# Variants of a minibinder against a JAB domain-containing protein

The target was a JAB domain-containing protein from Comamonadaceae.

Target sequence: MKFALPGAEWSLQFDEAAVSMLQRRMQRWSRSKESVGQLFTNDLTASTIVISKVTSLKARRASWSSVAFDPIEAMRQRQDLLQEGLYCIGLWHTHPEAMPTPSGTDERLAADHARAAISVLNGFAFVIVGNRPFPEGWYVGFHDTARFLKADFSRS

Starting binder sequence: SGHRISAGLALFWVFDFVLGFPGKGAEELKAEVEAIFKENEDEDDEELDNRKRDRIIEAFEEKFVKLNPSPKREAFLEMLKELAQ

Structure prediction before any mutation:
């Protein structure tokens, strides 16, 4: 069960714990606040990159100048998890709609992160959890500095 | 083009780069850029944010890139400067 980019040799997979954790953050049962966090894998070199750890960050809002989360908290999480052999490969957040698509702001954020990560990663994953179950309720995207591409779900 | 990064995004990118490419002065740099970012952090002022961003990039250049010169570090610095324009 994989998310693949058209023409790419690699794919993303979420283990059962990651799927369960992200689905618990879904806004389906209340007008819960939006959630945001980070995605981690234990192997950046595999052709199938498995997301095996999901974290939460305090959401931030500023009028024009800040990121959607505290960057200090985010980097503390990355530092701590690196000591456990886990590497950040992307970000996630929730949308209240059933079939989420990235906003213009989401696409700019994805491009900015992919450009920053180009010296370390081949790209940066962005996951939007909507209010329908995995996989239909999720948007899984990847930005390689040039384009923000939707990854397609496959059961094979 | 026309898009300028915020101080928060600059901080995040500097932290992320230093985590992936450790070097001399990394801990001192991290402490300095955190302190810059936290100055007057409850103020929502564009000019303050622009100054913080520029100071974060300058600290990265002076206290990390110059201490650990390499093509990758120089290329990343140049990208940050371009996005700050």
């Amino acid at each position: 069960m994989k998310f693949a980019l058209p023409g790419a040799e690699w794919s993303l997979q979420f283990d059962e714990a990651a799927v369960s954790m992200l689905q618990r953050r879904m806004q389906r049962w209340s007008r819960s606040k939006e959630s945001v966090g980070q995605l981690f894998t234990n192997d950046l070199t595999a052709s199938t990159i498995v997301i095996s750890k999901v974290t939460s960050l305090k959401a931030r809002r500023a009028s024009w100048s800040s990121v959607a989360f505290d960057p200090i908290e985010a980097m503390r999480q990355r530092q701590d998890l690196l000591q456990e052999g886990l590497y950040c490969i992307g970000l996630w957040h929730t949308h209240p709609e059933a079939m989420p698509t990235p906003s213009g702001t989401d696409e700019r954020l994805a491009a900015d992160h992919a450009r920053a990560a180009i010296s370390v990663l081949n790209g940066f994953a962005f996951v939007i959890v909507g209010n329908r179950p995995f996989p239909e309720g999720w948007y899984v995207g990847f930005h390689d500095t040039a384009r923000f591409l939707k990854a397609d779900f496959s059961r094979s | 083009s026309g898009h300028r990064i915020s101080a928060g995004l600059a901080l995040f990118w500097v932290f992320d780069f230093v985590l992936g490419f450790p070097g001399k002065g990394a801990e001192e740099l991290k402490a300095e850029v955190e302190a810059i970012f936290k100055e007057n952090e409850d103020e929502d002022d564009e000019e303050l944010d622009n100054r913080k961003r520029d100071r974060i990039i300058e600290a990265f250049e002076e206290k990390f890139v110059k201490l650990n010169p390499s093509p990758k570090r120089e290329a990343f610095l140049e990208m940050l400067k371009e996005l700050a324009q």

All structures and effects on binding were predicted by a computational model, and none was measured.

## Round 1: D45L

D45L was predicted to weaken binding relative to the starting design. The change replaced a negatively charged residue in a binder loop with a hydrophobic one. Neither version could be placed reliably on the target, so contacts did not explain the result. The starting design remained the template, meaning the best design so far, on which each change was made and judged.

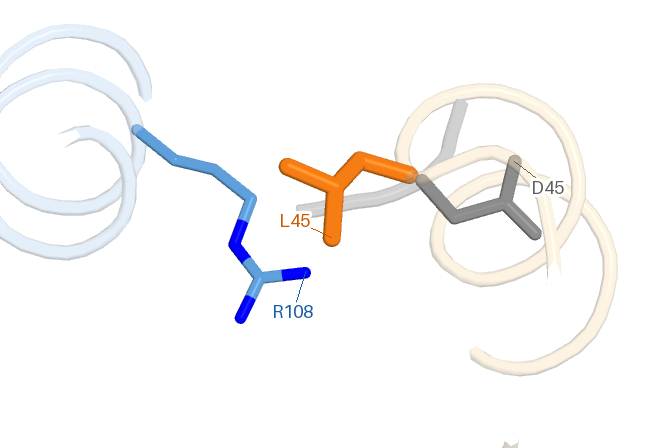
D45L near target R108, with the old binder laid onto the new pose; close-ups show the old side chain in gray, the new in orange and target residues in blue. These views use one predicted model apiece and draw its polar contacts as dashes; the discussion ignores those that don't recur across predictions.

## Round 2: W13F

W13F, in binder helix 1, gave a far better predicted binder and was carried forward. With tryptophan, the binding mode had been uncertain. With phenylalanine, the model settled on a complex in which F13 lay against target D112, H113 and A116. The smaller ring probably fitted a stretch of target helix that could not accommodate the bulkier indole.

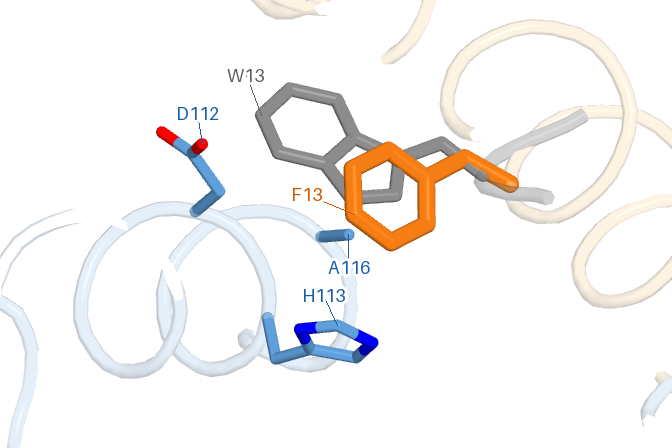
W13F with target D112, H113 and A116.

## Round 3: G8Y

G8Y made the design far less likely to bind, by the model, and was dropped. G8, in binder helix 1, had only grazed target P71, and the tyrosine variant had no well-defined placement. Because glycine lacks a side chain, it may have allowed a close approach that a large ring obstructed.

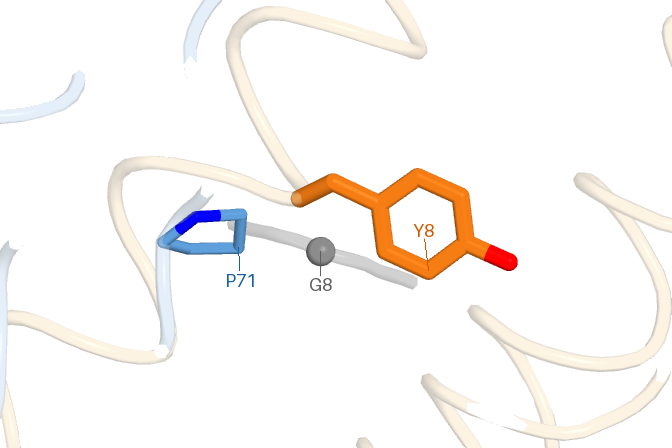
G8Y beside target P71.

## Round 4: F37E

F37E was predicted to be severely damaging, and the template kept phenylalanine. From binder helix 2, F37 had rested on target P71 and I72, whereas the glutamate variant could not be positioned with confidence. The likely cost was twofold: hydrophobic contact was removed, and a charge was set against side chains that could not compensate for it.

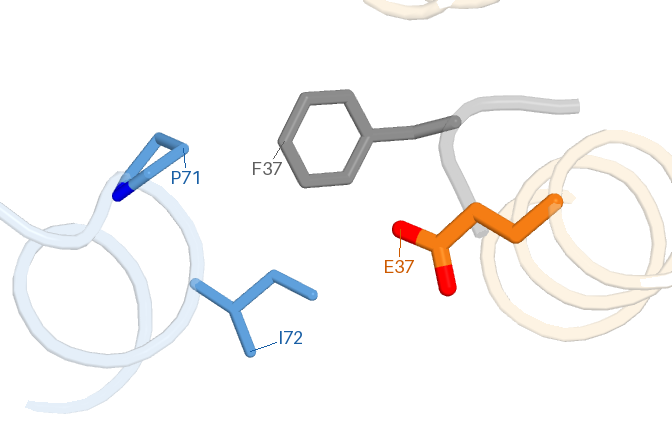
F37E with target P71 and I72, the variant laid onto the earlier design's pose.

## Round 5: F15L

The F15L variant was predicted to bind more tightly and became the template. In binder helix 1, F15 had contacted target M75 and Q79, while leucine retained only M75. Nearby, binder L11 moved from target M75 to P71, binder F12 gained P71, and binder D16 gained M75, although binder F37 lost target I72. The smaller side chain may have let helix 1 seat more favorably along this nonpolar surface.

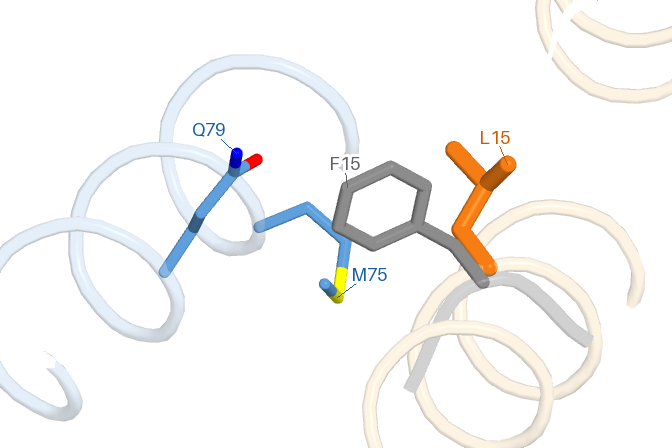
F15L with target M75 and Q79.

## Round 6: F37Y

F37Y was predicted to be tolerated, without a clear gain, and was not adopted. Tyrosine preserved the ring's contact with target P71 and added a hydrogen bond to target R60. The contrast with glutamate suggested that a polar group was acceptable here as long as the hydrophobic ring remained.

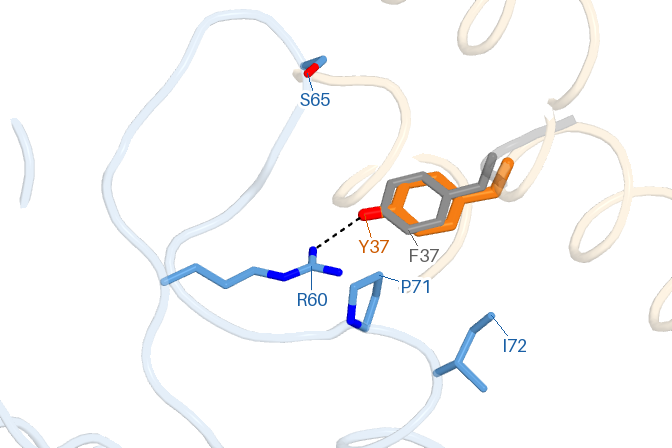
F37Y among target R60, S65, P71 and I72.

## Round 7: L11I

L11I left predicted binding about the same, so leucine stayed. Both side chains reached target P71 from binder helix 1. The two isomers offer similar hydrophobic bulk, and this site appeared indifferent to their different branching.

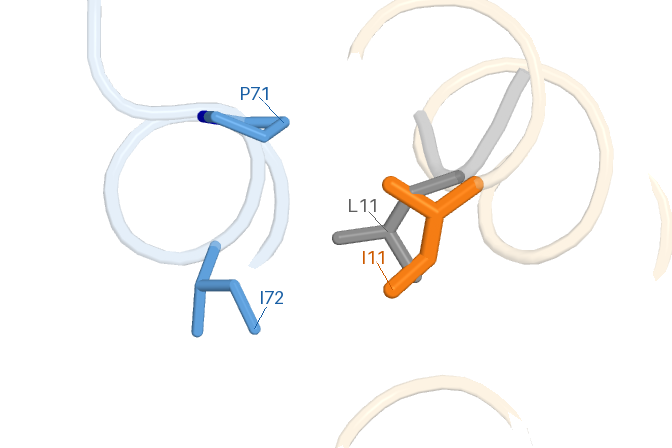
L11I with target P71 and I72.

## Round 8: I5Y

I5Y produced a poorer predicted binder and was set aside. I5, in the binder loop preceding helix 1, had leaned against target D112, but tyrosine found no consistent partner on the target. A new contact between binder F21 and target S119 did not make up the difference. The compact aliphatic side chain presumably suited this space better than a long aromatic one.

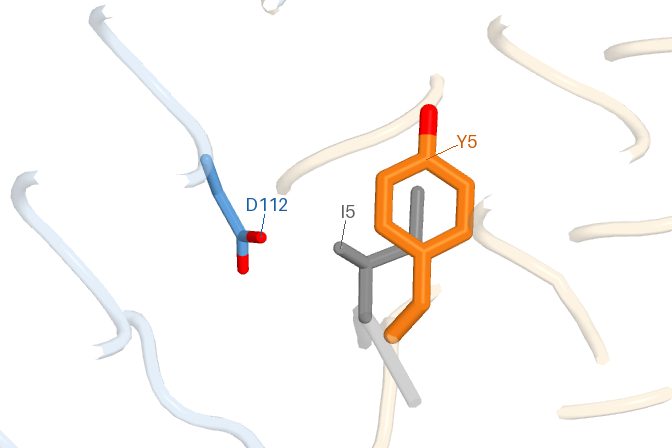
I5Y beside target D112.

## Round 9: F12I

F12I was predicted to strengthen binding and entered the template. In binder helix 1, F12 had spanned target P71, A74, M75, R78 and H113. Isoleucine kept P71 and M75, gave up the others and reached target F69, while binder L19 lost its contact with M75. A branched aliphatic group may have fitted this hydrophobic cluster more snugly, outweighing the broader reach of the ring.

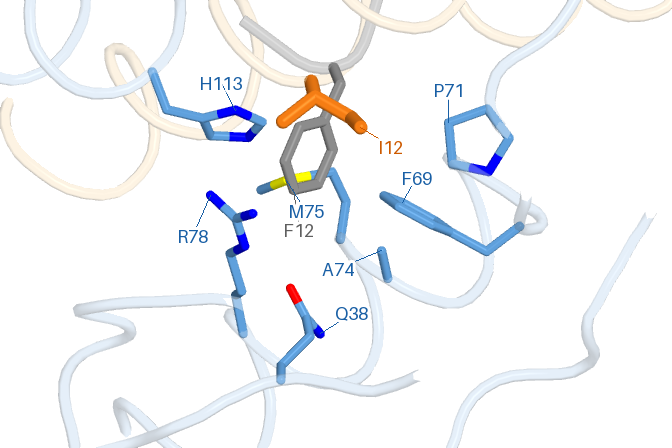
F12I among target Q38, F69, P71, A74, M75, R78 and H113.

## Round 10: L19S

The L19S variant was predicted to bind more weakly and was not retained. Late in binder helix 1, L19 had covered target R78, Q79 and L82, whereas serine merely brushed Q79. Binder F21 also lost target V120, although binder K30 gained a hydrogen bond to Q79. Arginine and glutamine have nonpolar stems, which, together with L82, probably formed a surface that the short, polar serine could not cover.

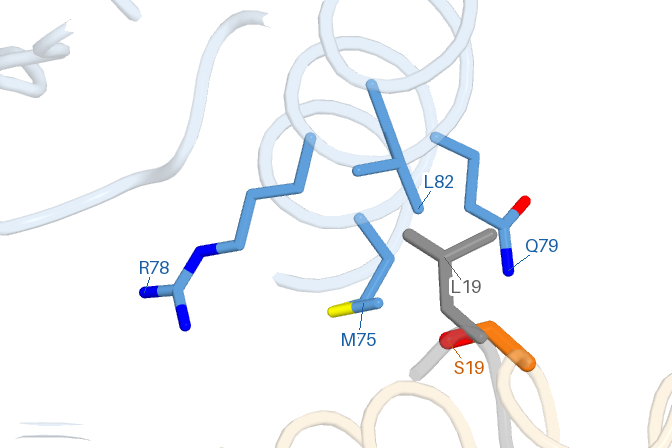
L19S with target M75, R78, Q79 and L82.

## Round 11: F37Y

F37Y, now on the template containing I12, was again predicted to be neutral and was not carried forward. Either ring met target P71 and I72. Tyrosine added a hydrogen bond to target R60, and binder K30 formed one to target Q79. Such bonds may have brought little net benefit because polar groups give up interactions with water to form them.

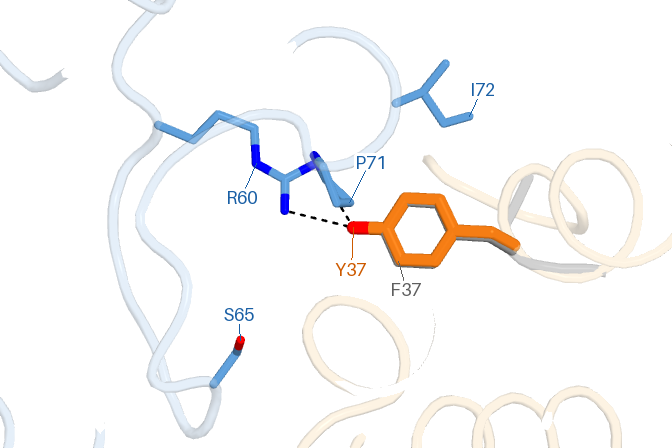
F37Y with target R60, S65, P71 and I72.

## Round 12: K38Q

With K38Q, the design was about as likely to bind, by the model, and the template was unchanged. Lysine and glutamine both lay alongside target I72 from binder helix 2. The contact probably relied on the methylene groups they share, with little need for the positive charge.

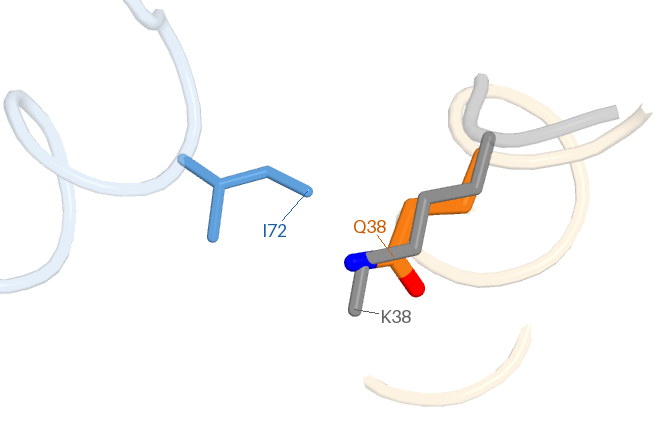
K38Q beside target I72.

## Round 13: E43H

E43H had no appreciable effect on predicted binding, and glutamate was kept. Neither residue at this binder loop position engaged the target persistently, which was consistent with the indifference to both charge and shape.

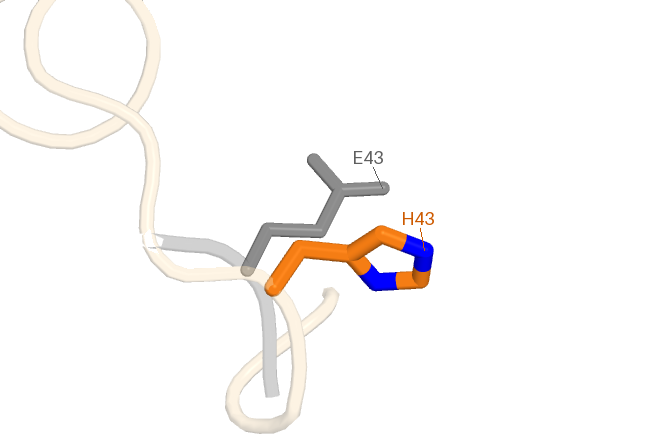
E43H, with no target residue close enough to be drawn.

## Round 14: G8Y

G8Y, made this time alongside I12 and L15, gave a far poorer predicted binder and was rejected. Glycine had made only glancing contact with target V67 and P71, while tyrosine pressed against target F69 and P71. Binder S6 gained target W64, and binder K30 formed a hydrogen bond to target Q79. However, binder L9 lost target V67, and binder L11 lost target I72. The ring appeared to make its own contacts at the expense of the fit of helix 1, in keeping with the crowding inferred in round 3.

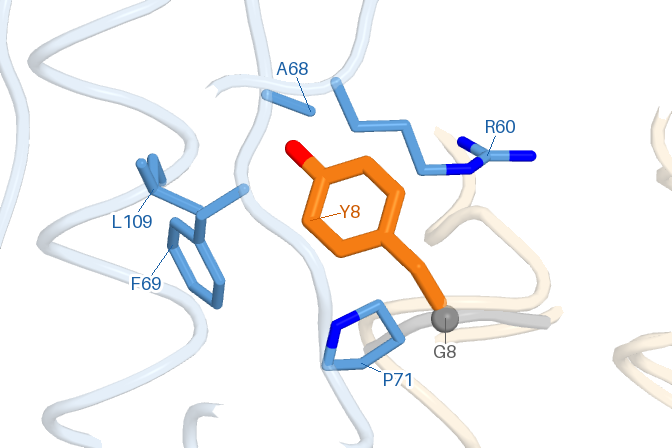
G8Y among target R60, A68, F69, P71 and L109.

## Round 15: H3D

H3D was predicted to be tolerated but offered no advantage, so histidine remained. In the binder's N-terminal loop, H3 had contacted target R108 and hydrogen-bonded to target D112. Aspartate lost that bond and only skimmed R108, despite their opposite charges. The histidine's interactions therefore seemed to contribute little.

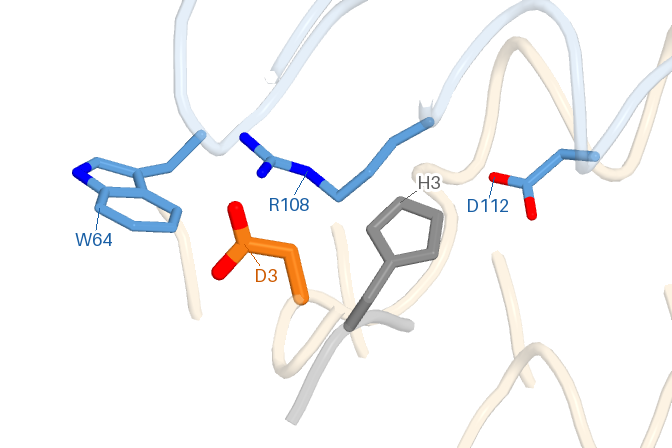
H3D with target W64, R108 and D112.

## Final design: F12I/W13F/F15L

The best design carried F12I/W13F/F15L, all in helix 1. It was predicted to bind far more tightly than the starting design, with a confidently modelled interface.

Final binder sequence: SGHRISAGLALIFVLDFVLGFPGKGAEELKAEVEAIFKENEDEDDEELDNRKRDRIIEAFEEKFVKLNPSPKREAFLEMLKELAQ

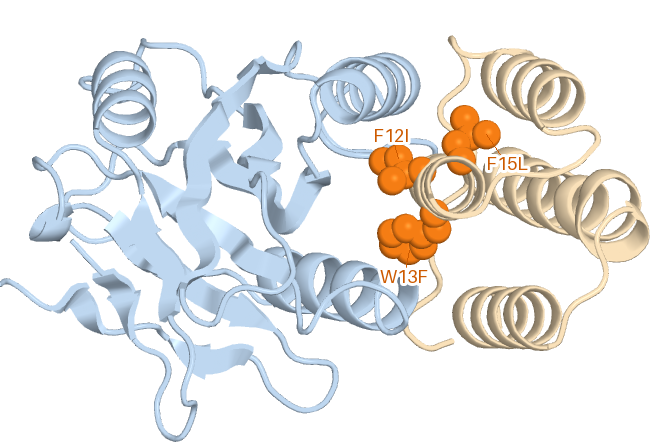
The whole final complex, with the target in pale blue, the binder in pale orange and the side chains that differ from the start as orange spheres.

## What the predictions favored

The predictions favored moderately sized hydrophobic side chains along binder helix 1: I12 against target F69, P71 and M75; F13 against target D112, H113 and A116; L15 against target M75; and L19 against target R78, Q79 and L82. They also favored glycine at binder position 8, isoleucine at 5, and an aromatic ring at 37, facing target P71 and I72.

The final model also contained salt bridges from binder D16 and E82 to target R78 and R115, respectively. Binder D44, E46 and D49 lay around target W64, and binder F76, M79 and L83 met the patch formed by target R115 and A116. These positions were not varied, so their importance remained untested.

The changes tried at binder positions 3, 11, 38 and 43 made little predicted difference, and added hydrogen bonds did not ensure a gain. The features to avoid, by the model, were tyrosine at 5 or 8, the bulkier aromatic residues at 12, 13 and 15, a small polar residue at 19, and a negative charge at 37.